# Tuning a minibinder against an Mrr domain protein

The target is a type IV restriction endonuclease Mrr domain-containing protein from the DPANN group.

Target sequence, possibly one domain of the protein: MPVTKTRNKLTKHDKYVLELKDKIKPKYDSISVNVKIAGKKGSLGEIDLIAKKGNKIDLYEVKCSHRIVKAKKQLQRIKRLLNLQESRTYFYCGSSGSLLNI

Starting minibinder, 92 residues: GRRTERRVRRVARRLVRILIRILRGDPAGLRAARRALRRIARRGFPRLADVLSVATEIARDGHAAGATEAEIREYLSLMRLELEDAFREDLQ

Backbone model:
């Protein structure tokens, strides 16, 4: 069972993911946030936001700060694990509002 | 200290200048990045080398995708800070 008290407190990261979702939602058919891979906590990884339009899947990594390289590595690993090499990958920096195709 | 921070900022600015060349399609930029990566790794700065290696890849892809001047500025402003952090960590 998840820790019951975490539901009452959104982290800064969680708030940035929701900001991003609201910003990009008009461009997509569906958006899922905080998606865990393989059902095991952290075993293969997590994706902050997946956006789908038709058959296309875009992947977004959210950081509170300027961690572009860390985000790129995480997204590259996810693309390999899920065989999504054709998916576009984006980095969102919550503190600056920057959204970059990486 | 202050001397370390000046060194960190100076090195990051040199590396950002290399990334600018790559983003703008100057073929000398990739050669400069490869030389810098070899020197940085040899001198014992593995975190900085790792960040620069990935930053170079992103810059190549950004040029190929037609990154705008605004996108370039945003990328470089954040990447400079990440290069600084990586070098600072290597110096600890």
């Amino acid at each position: 069972m998840p820790v019951t008290k975490t539901r009452n407190k959104l982290t800064k990261h969680d708030k940035y993911v929701l900001e991003l979702k609201d910003k990009i939602k008009p461009k997509y058919d569906s958006i899922s946030v905080n998606v865990k891979i393989a059902g095991k906590k952290g075993s293969l990884g997590e994706i902050d936001l997946i956006a789908k339009k038709g058959n296309k899947i875009d992947l977004y990594e959210v950081k509170c700060s300027h961690r572009i390289v860390k985000a790129k590595k995480q997204l590259q690993r996810i693309k390999r694990l899920l065989n999504l090499q054709e998916s576009r990958t984006y980095f969102y920096c919550g503190s600056s509002g920057s959204l970059l195709n990486i | 200290g202050r001397r370390t921070e000046r060194r960190v900022r100076r090195v990051a600015r040199r590396l950002v200048r290399i990334l600018i060349r790559i983003l703008r399609g100057d073929p000398a930029g990739l050669r400069a990045a490869r030389r810098a990566l070899r020197r940085i790794a040899r001198r014992g700065f593995p975190r900085l080398a790792d960040v620069l290696s990935v930053a170079t890849e992103i810059a190549r892809d950004g040029h190929a995708a037609g990154a705008t001047e605004a996108e370039i500025r945003e990328y470089l402003s954040l990447m400079r800070l990440e290069l600084e952090d990586a070098f600072r960590e290597d110096l600890q």

The binder meets the target with its third and fourth helices. Helix 3 lies against a target helix bearing I68, V69, K72 and K73. Helix 4 reaches the start of that helix, the preceding target loop at H66 and R67, and a target strand at L100.

All structures and binding outcomes here come from computational prediction, with nothing measured. Each step changes the incumbent, the best design so far, and is compared with it. Residues belong to the binder unless marked as the target's.

## Step 1: E57Y/E82F

E57 on helix 3 grazes target K72 and Q76. E82 on helix 4 rests against target R67, I68 and V69 and hydrogen-bonds to the backbone of the latter two. Computed binding drops sharply, and no reliable complex emerges. Phenylalanine cannot accept those hydrogen bonds, a likely cause, although the changes are not separated.

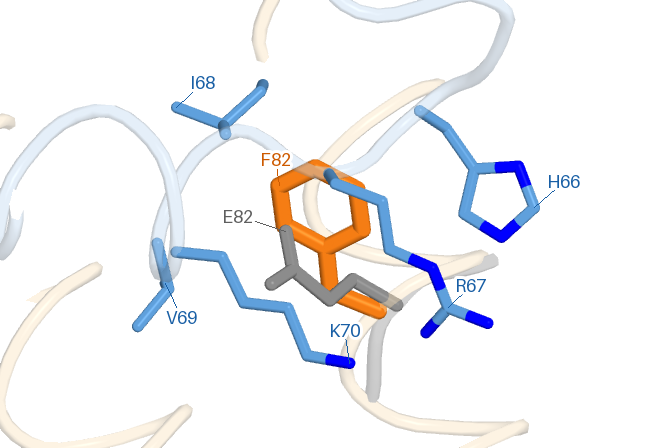
E82F laid onto the earlier pose near target H66 to K70, with the old side chain gray, the new one orange and target residues blue. The close-ups each come from a single predicted structure, whose polar contacts are dashed; some don't hold up in repeat predictions, and the text doesn't count them.

## Step 2: E57P/I58T

E57 is at the edge of the interface, while its neighbor I58 sits against target K72 and I102. The variant is predicted to bind far worse. P57 has no stable contact, and T58 keeps only target K72. Proline may disturb helix 3, though this pair alone cannot assign blame.

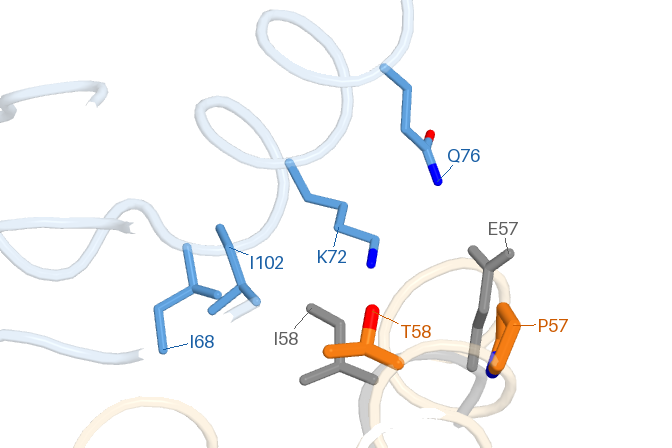
E57P/I58T with target I68, K72, Q76 and I102.

## Step 3: Y75H/S77R

On helix 4, Y75 touches target I68 and L100, and S77 has no consistent partner. The pair is predicted to strengthen binding and becomes the incumbent.

H75 keeps target L100 and hydrogen-bonds to the backbone of target N101, while R77 brushes target S96 and S98. On helix 3, I58 adds target I68 and V69, and D61 forms a salt bridge with target K72. Both helices may be better seated, but neither change can take sole credit.

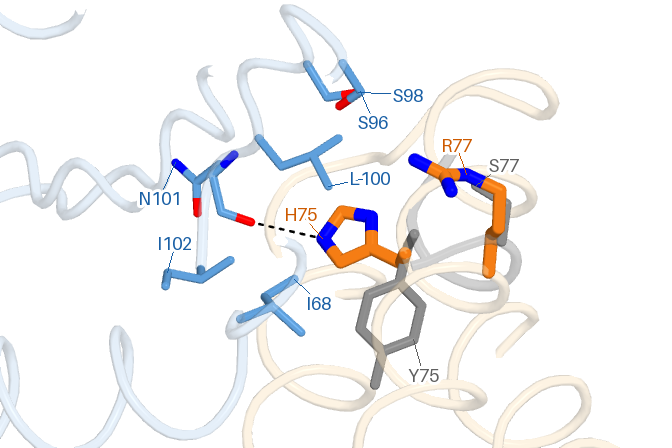
Y75H/S77R with target I68, S96, S98, L100, N101 and I102.

## Step 4: D61M

D61 supplies that salt bridge to target K72. Methionine is predicted to weaken binding greatly, and the binder can no longer be placed with confidence. A neutral side chain cannot pair with the lysine's charge, which suggests that the bridge helps anchor helix 3.

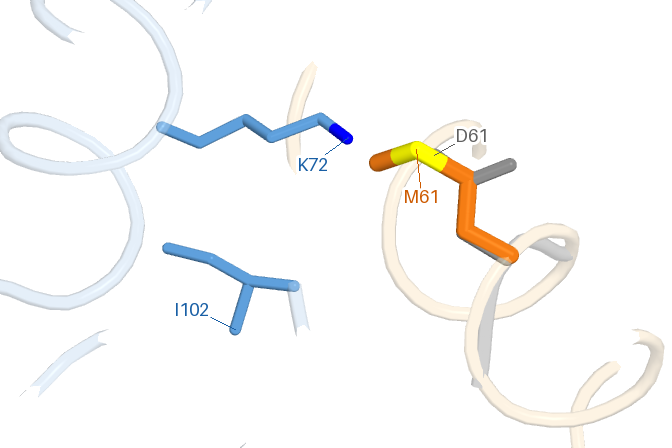
D61M laid onto the earlier pose, with target K72 and I102.

## Step 5: L81A

L81 on helix 4 leans on target H66. Computed binding goes down. A81 still touches the histidine and R77 gains a hydrogen bond to target S96, but a methyl group probably covers less of the ring than leucine does.

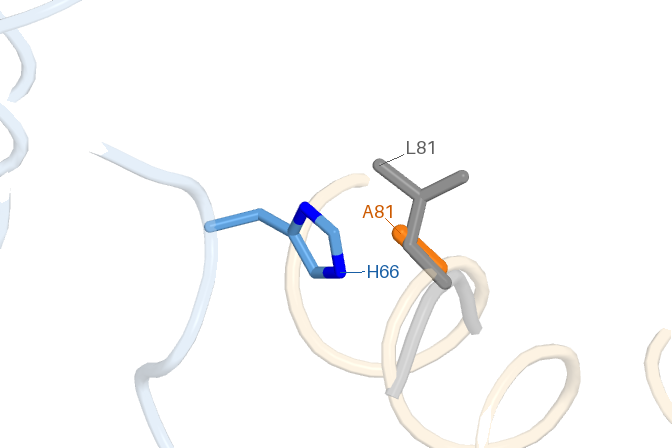
L81A beside target H66.

## Step 6: V54D

V54 on helix 3 nestles among target V69, K72 and K73. This variant is predicted to bind much worse. D54 forms a salt bridge with target K73 but leaves target K72, and I58 loses target I102. The cost of burying a charge beside target V69 probably outweighs the new bridge.

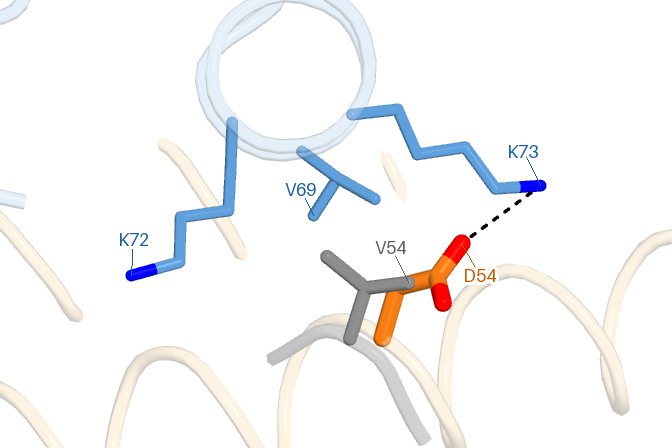
V54D with target V69, K72 and K73.

## Step 7: I58T

I58 now contacts target I68, V69, K72 and I102. Computed binding is essentially unchanged, and the incumbent stays. T58 holds target I68 and I102, perhaps because it shares isoleucine's branched shape. This points to proline as the main problem in step 2, although the surrounding design differs.

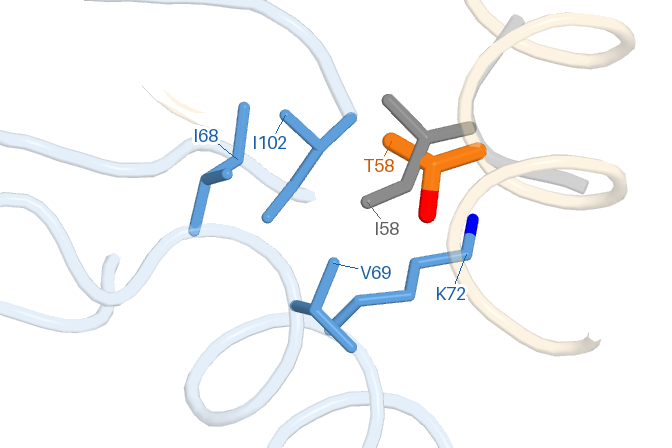
I58T with target I68, V69, K72 and I102.

## Step 8: A55Y/L81S

A55 on helix 3 only just reaches target V69, and L81 covers target H66. Predicted binding falls steeply, with no dependable placement of the binder. Tyrosine may be too bulky, and serine probably gives up nonpolar contact as alanine seems to in step 5. Either or both could be responsible.

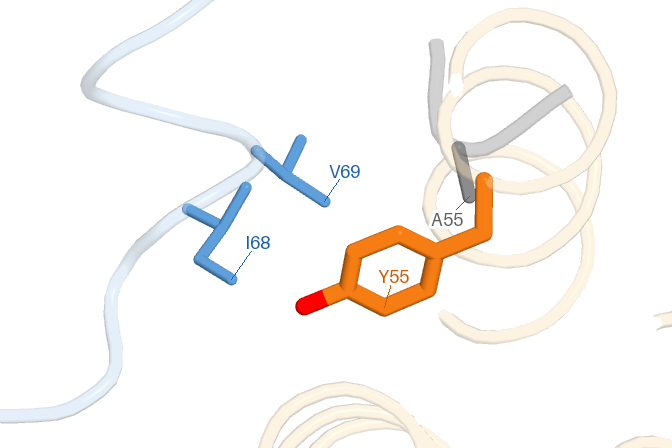
A55Y with target I68 and V69.

## Step 9: E74Q

E74 on helix 4 hydrogen-bonds to target S98 and lies against it and target L100. The change is predicted to weaken binding. Q74 retains only target L100, which suggests that the carboxylate suits the serine better than a similarly sized amide does.

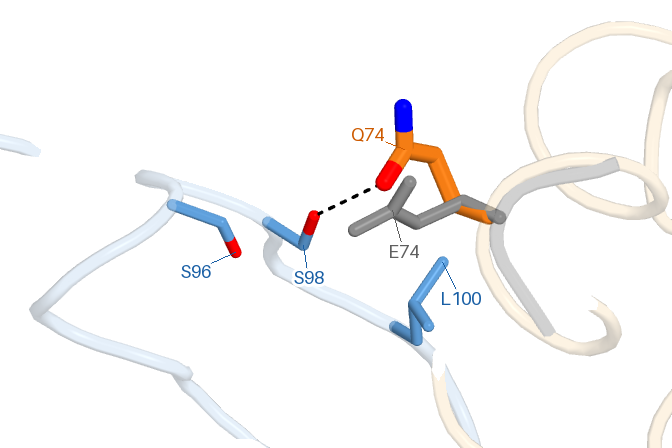
E74Q with target S96, S98 and L100.

## Step 10: A55L

A55, with its marginal contact to target V69, now changes alone. Computed binding goes up, and this variant becomes the incumbent.

L55 settles against target V69, plausibly filling space that alanine leaves empty. Other contacts shift too: R77 hydrogen-bonds to target S96, and E82 gains contact with target H66 and I68 while losing a hydrogen bond to the backbone of target K70.

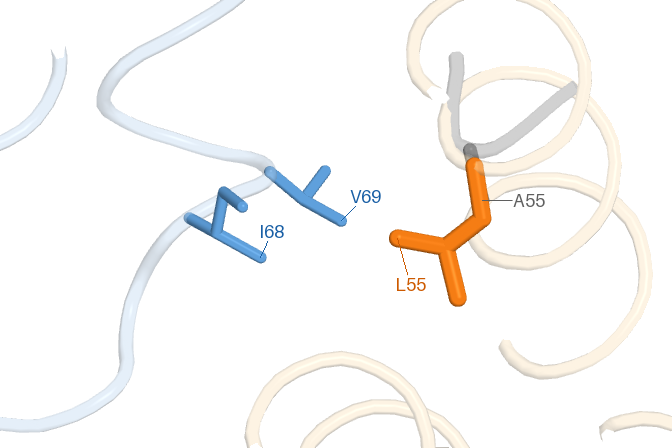
A55L with target I68 and V69.

## Step 11: E57K/A65V

In the incumbent's helix 3, E57 hydrogen-bonds to target Q76 and A65 touches target N101. The pair is predicted to bind far worse. Neither new residue keeps a lasting contact. Lysine may be repelled by the lysine-rich target helix, and valine may not fit where alanine does.

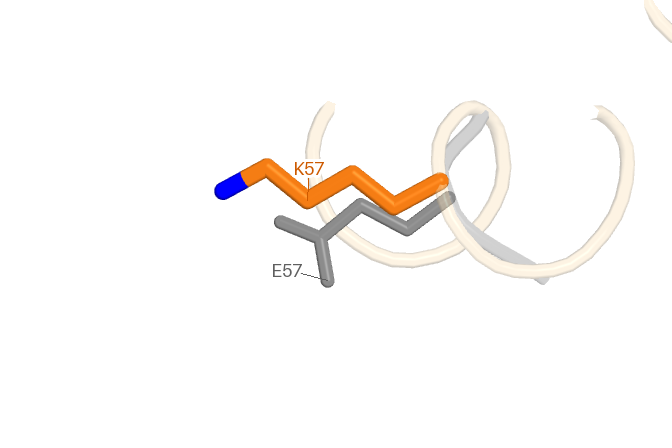
E57K with the earlier binder laid onto the new pose and no target residue near enough to draw.

## Step 12: H75F/L78W

H75 touches target L100 and bonds to the backbone of target N101. L78, a turn along helix 4, sits among target H66, I68 and F91. Computed binding goes down sharply.

Both new residues reach more of the target: F75 adds target I68 and I102, and W78 adds target C93 and S96. However, the hydrogen bond to target N101 disappears, as does the one from R77 to target S96. The added bulk may crowd the site without repaying these polar losses.

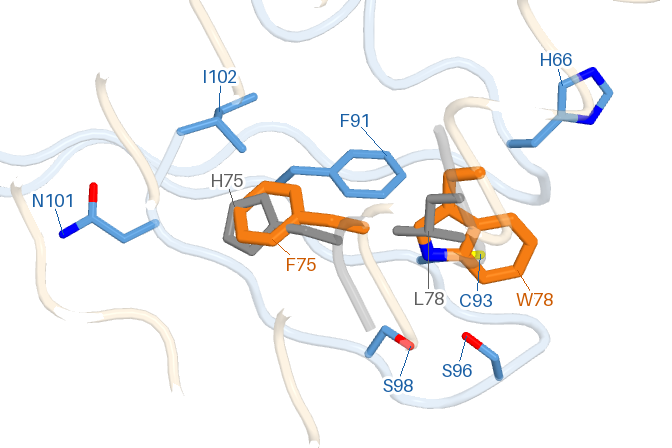
H75F/L78W with target H66, F91, C93, S96, S98, N101 and I102.

## Step 13: H75Y/L78I

The same positions change again, H75 at target L100 and N101, and L78 at target H66, I68 and F91. This pair is predicted to bind better and becomes the incumbent.

Y75, the starting residue restored, keeps the backbone hydrogen bond, and both positions keep their partners. The contacts therefore do not explain the gain, nor can it be assigned to one change.

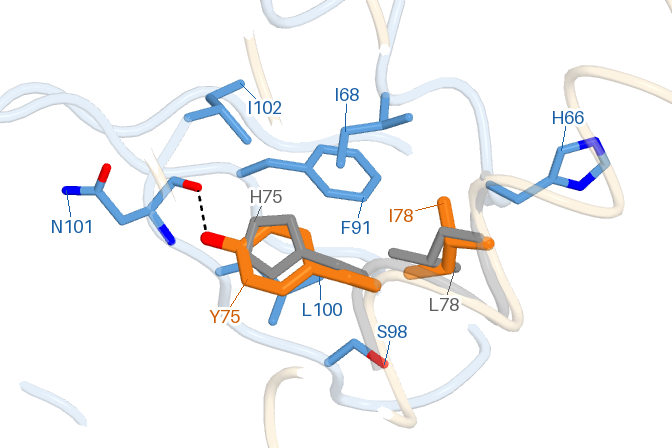
H75Y/L78I with target H66, I68, F91, S98, L100, N101 and I102.

## Step 14: E74Q/Y75I

E74 and Y75 both touch target L100, and they hydrogen-bond to target S98 and N101 respectively. The changes are predicted to weaken binding. I75 still meets target L100, but Q74 only skims the strand and both bonds vanish. I58, A65 and E71 also lose contacts, suggesting that this side of the interface loosens.

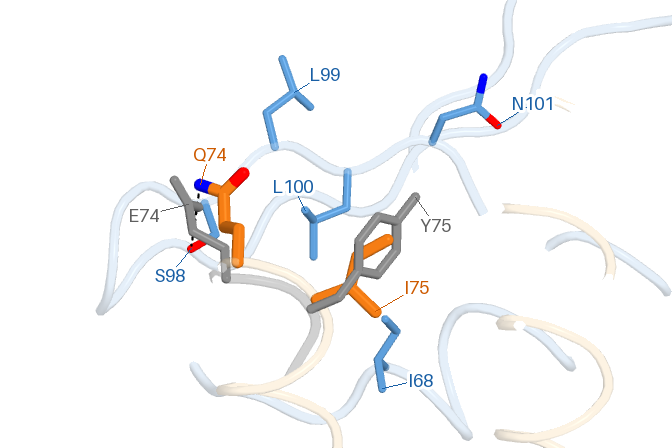
E74Q/Y75I with target I68 and S98 to N101.

## Step 15: E57S/E82M

E57 lies along target K72 and bonds to target Q76. E82 spans target H66 to V69, bonding to the backbone of target I68 and V69. The variant is predicted to bind much worse. M82 keeps most of these neighbors but neither hydrogen bond, and S57 merely grazes target K72. As in step 1, losing the E82 carboxylate is a plausible cause, but position 57 changes too.

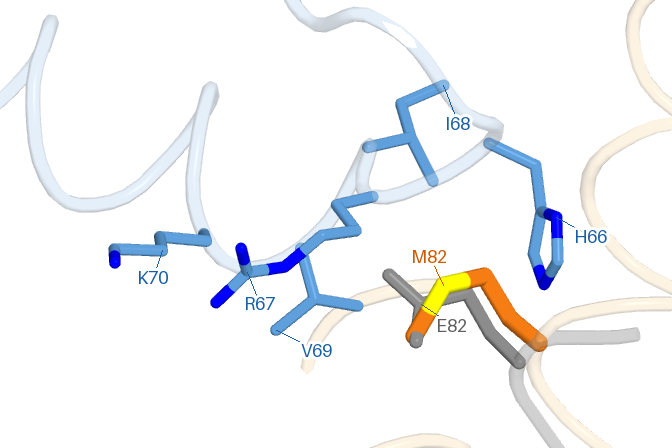
E82M with target H66 to K70.

## Step 16: E71F/D85F

Toward opposite ends of helix 4, E71 touches target L100 and D85 hydrogen-bonds to target H66. Computed binding declines. F71 keeps target L100, F85 finds no stable partner, and E74 no longer rests against target S98 and L100. The lost histidine bond or the disturbance of E74 could account for this.

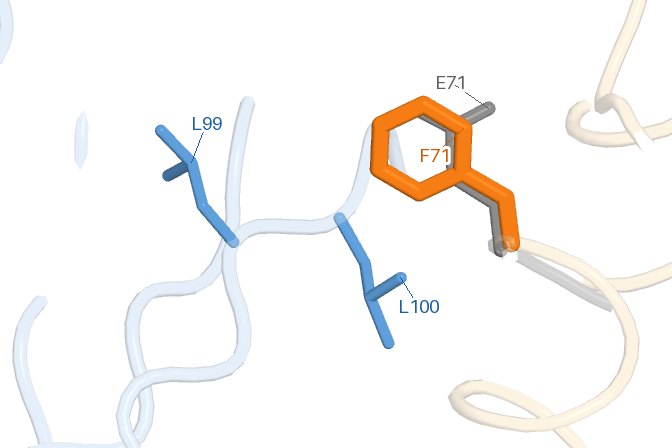
E71F with target L99 and L100.

## Step 17: E69P

E69, early in helix 4, has no persistent target contact. Predicted binding holds about level, and the incumbent stays. P69 likewise has no stable partner, and proline is probably tolerated because it lies near the start of a helix.

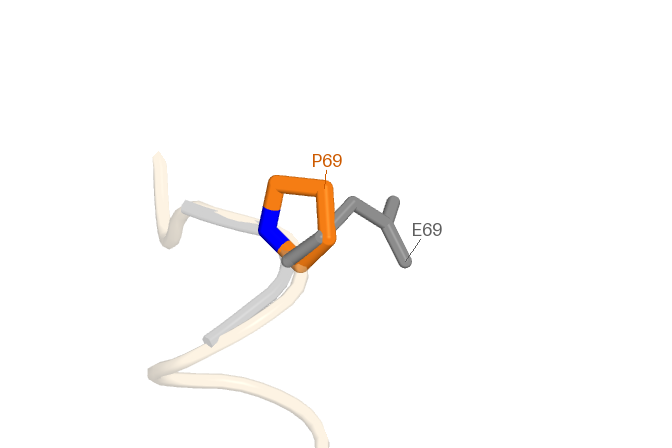
E69P, with no target residue near enough to draw.

## The resulting design

The best design is the one from step 13. It differs from the start by A55L/S77R/L78I and is predicted, in a confidently modelled complex, to bind far better.

Final sequence: GRRTERRVRRVARRLVRILIRILRGDPAGLRAARRALRRIARRGFPRLADVLSVLTEIARDGHAAGATEAEIREYLRIMRLELEDAFREDLQ

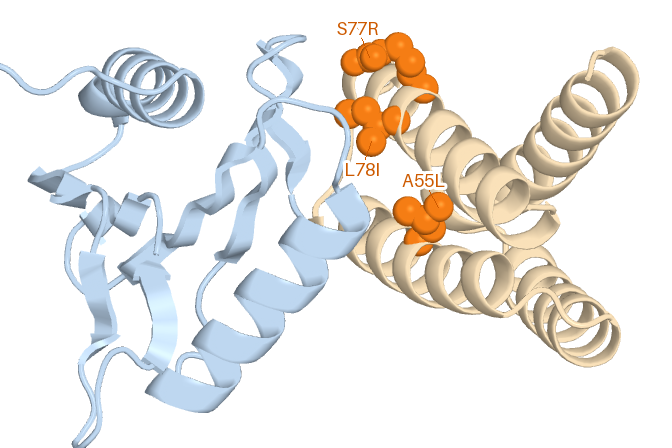
The final complex, with the target pale blue, the binder pale orange and side chains that differ from the start as orange spheres.

## What this target wants

The predictions favor a center of medium-sized nonpolar side chains. V51, V54 and L55 surround target V69, I58 and I78 meet target I68, and L81 covers target H66. Leucine at 55 is the only gain traced to a single change, and position 58 also accepts threonine.

Around this center, they favor acidic residues. D50, E57 and D61 face target K73, Q76 and K72 respectively, E82 accepts backbone hydrogen bonds at the start of the target helix, and D85 bonds to target H66. Along the target strand and adjoining loop, the preferred design places hydrogen-bonding residues: E74, Y75 and R77.

The predictions disfavor an acid at 54, replacing the carboxylate at 61 or 74, and shortening L81. Paired changes also argue, less directly, against proline or lysine at 57, large aromatics at 55 or 78, and nonpolar residues at 82 or 85. Touching more of the target does not by itself raise computed binding, particularly when hydrogen bonds are lost in exchange.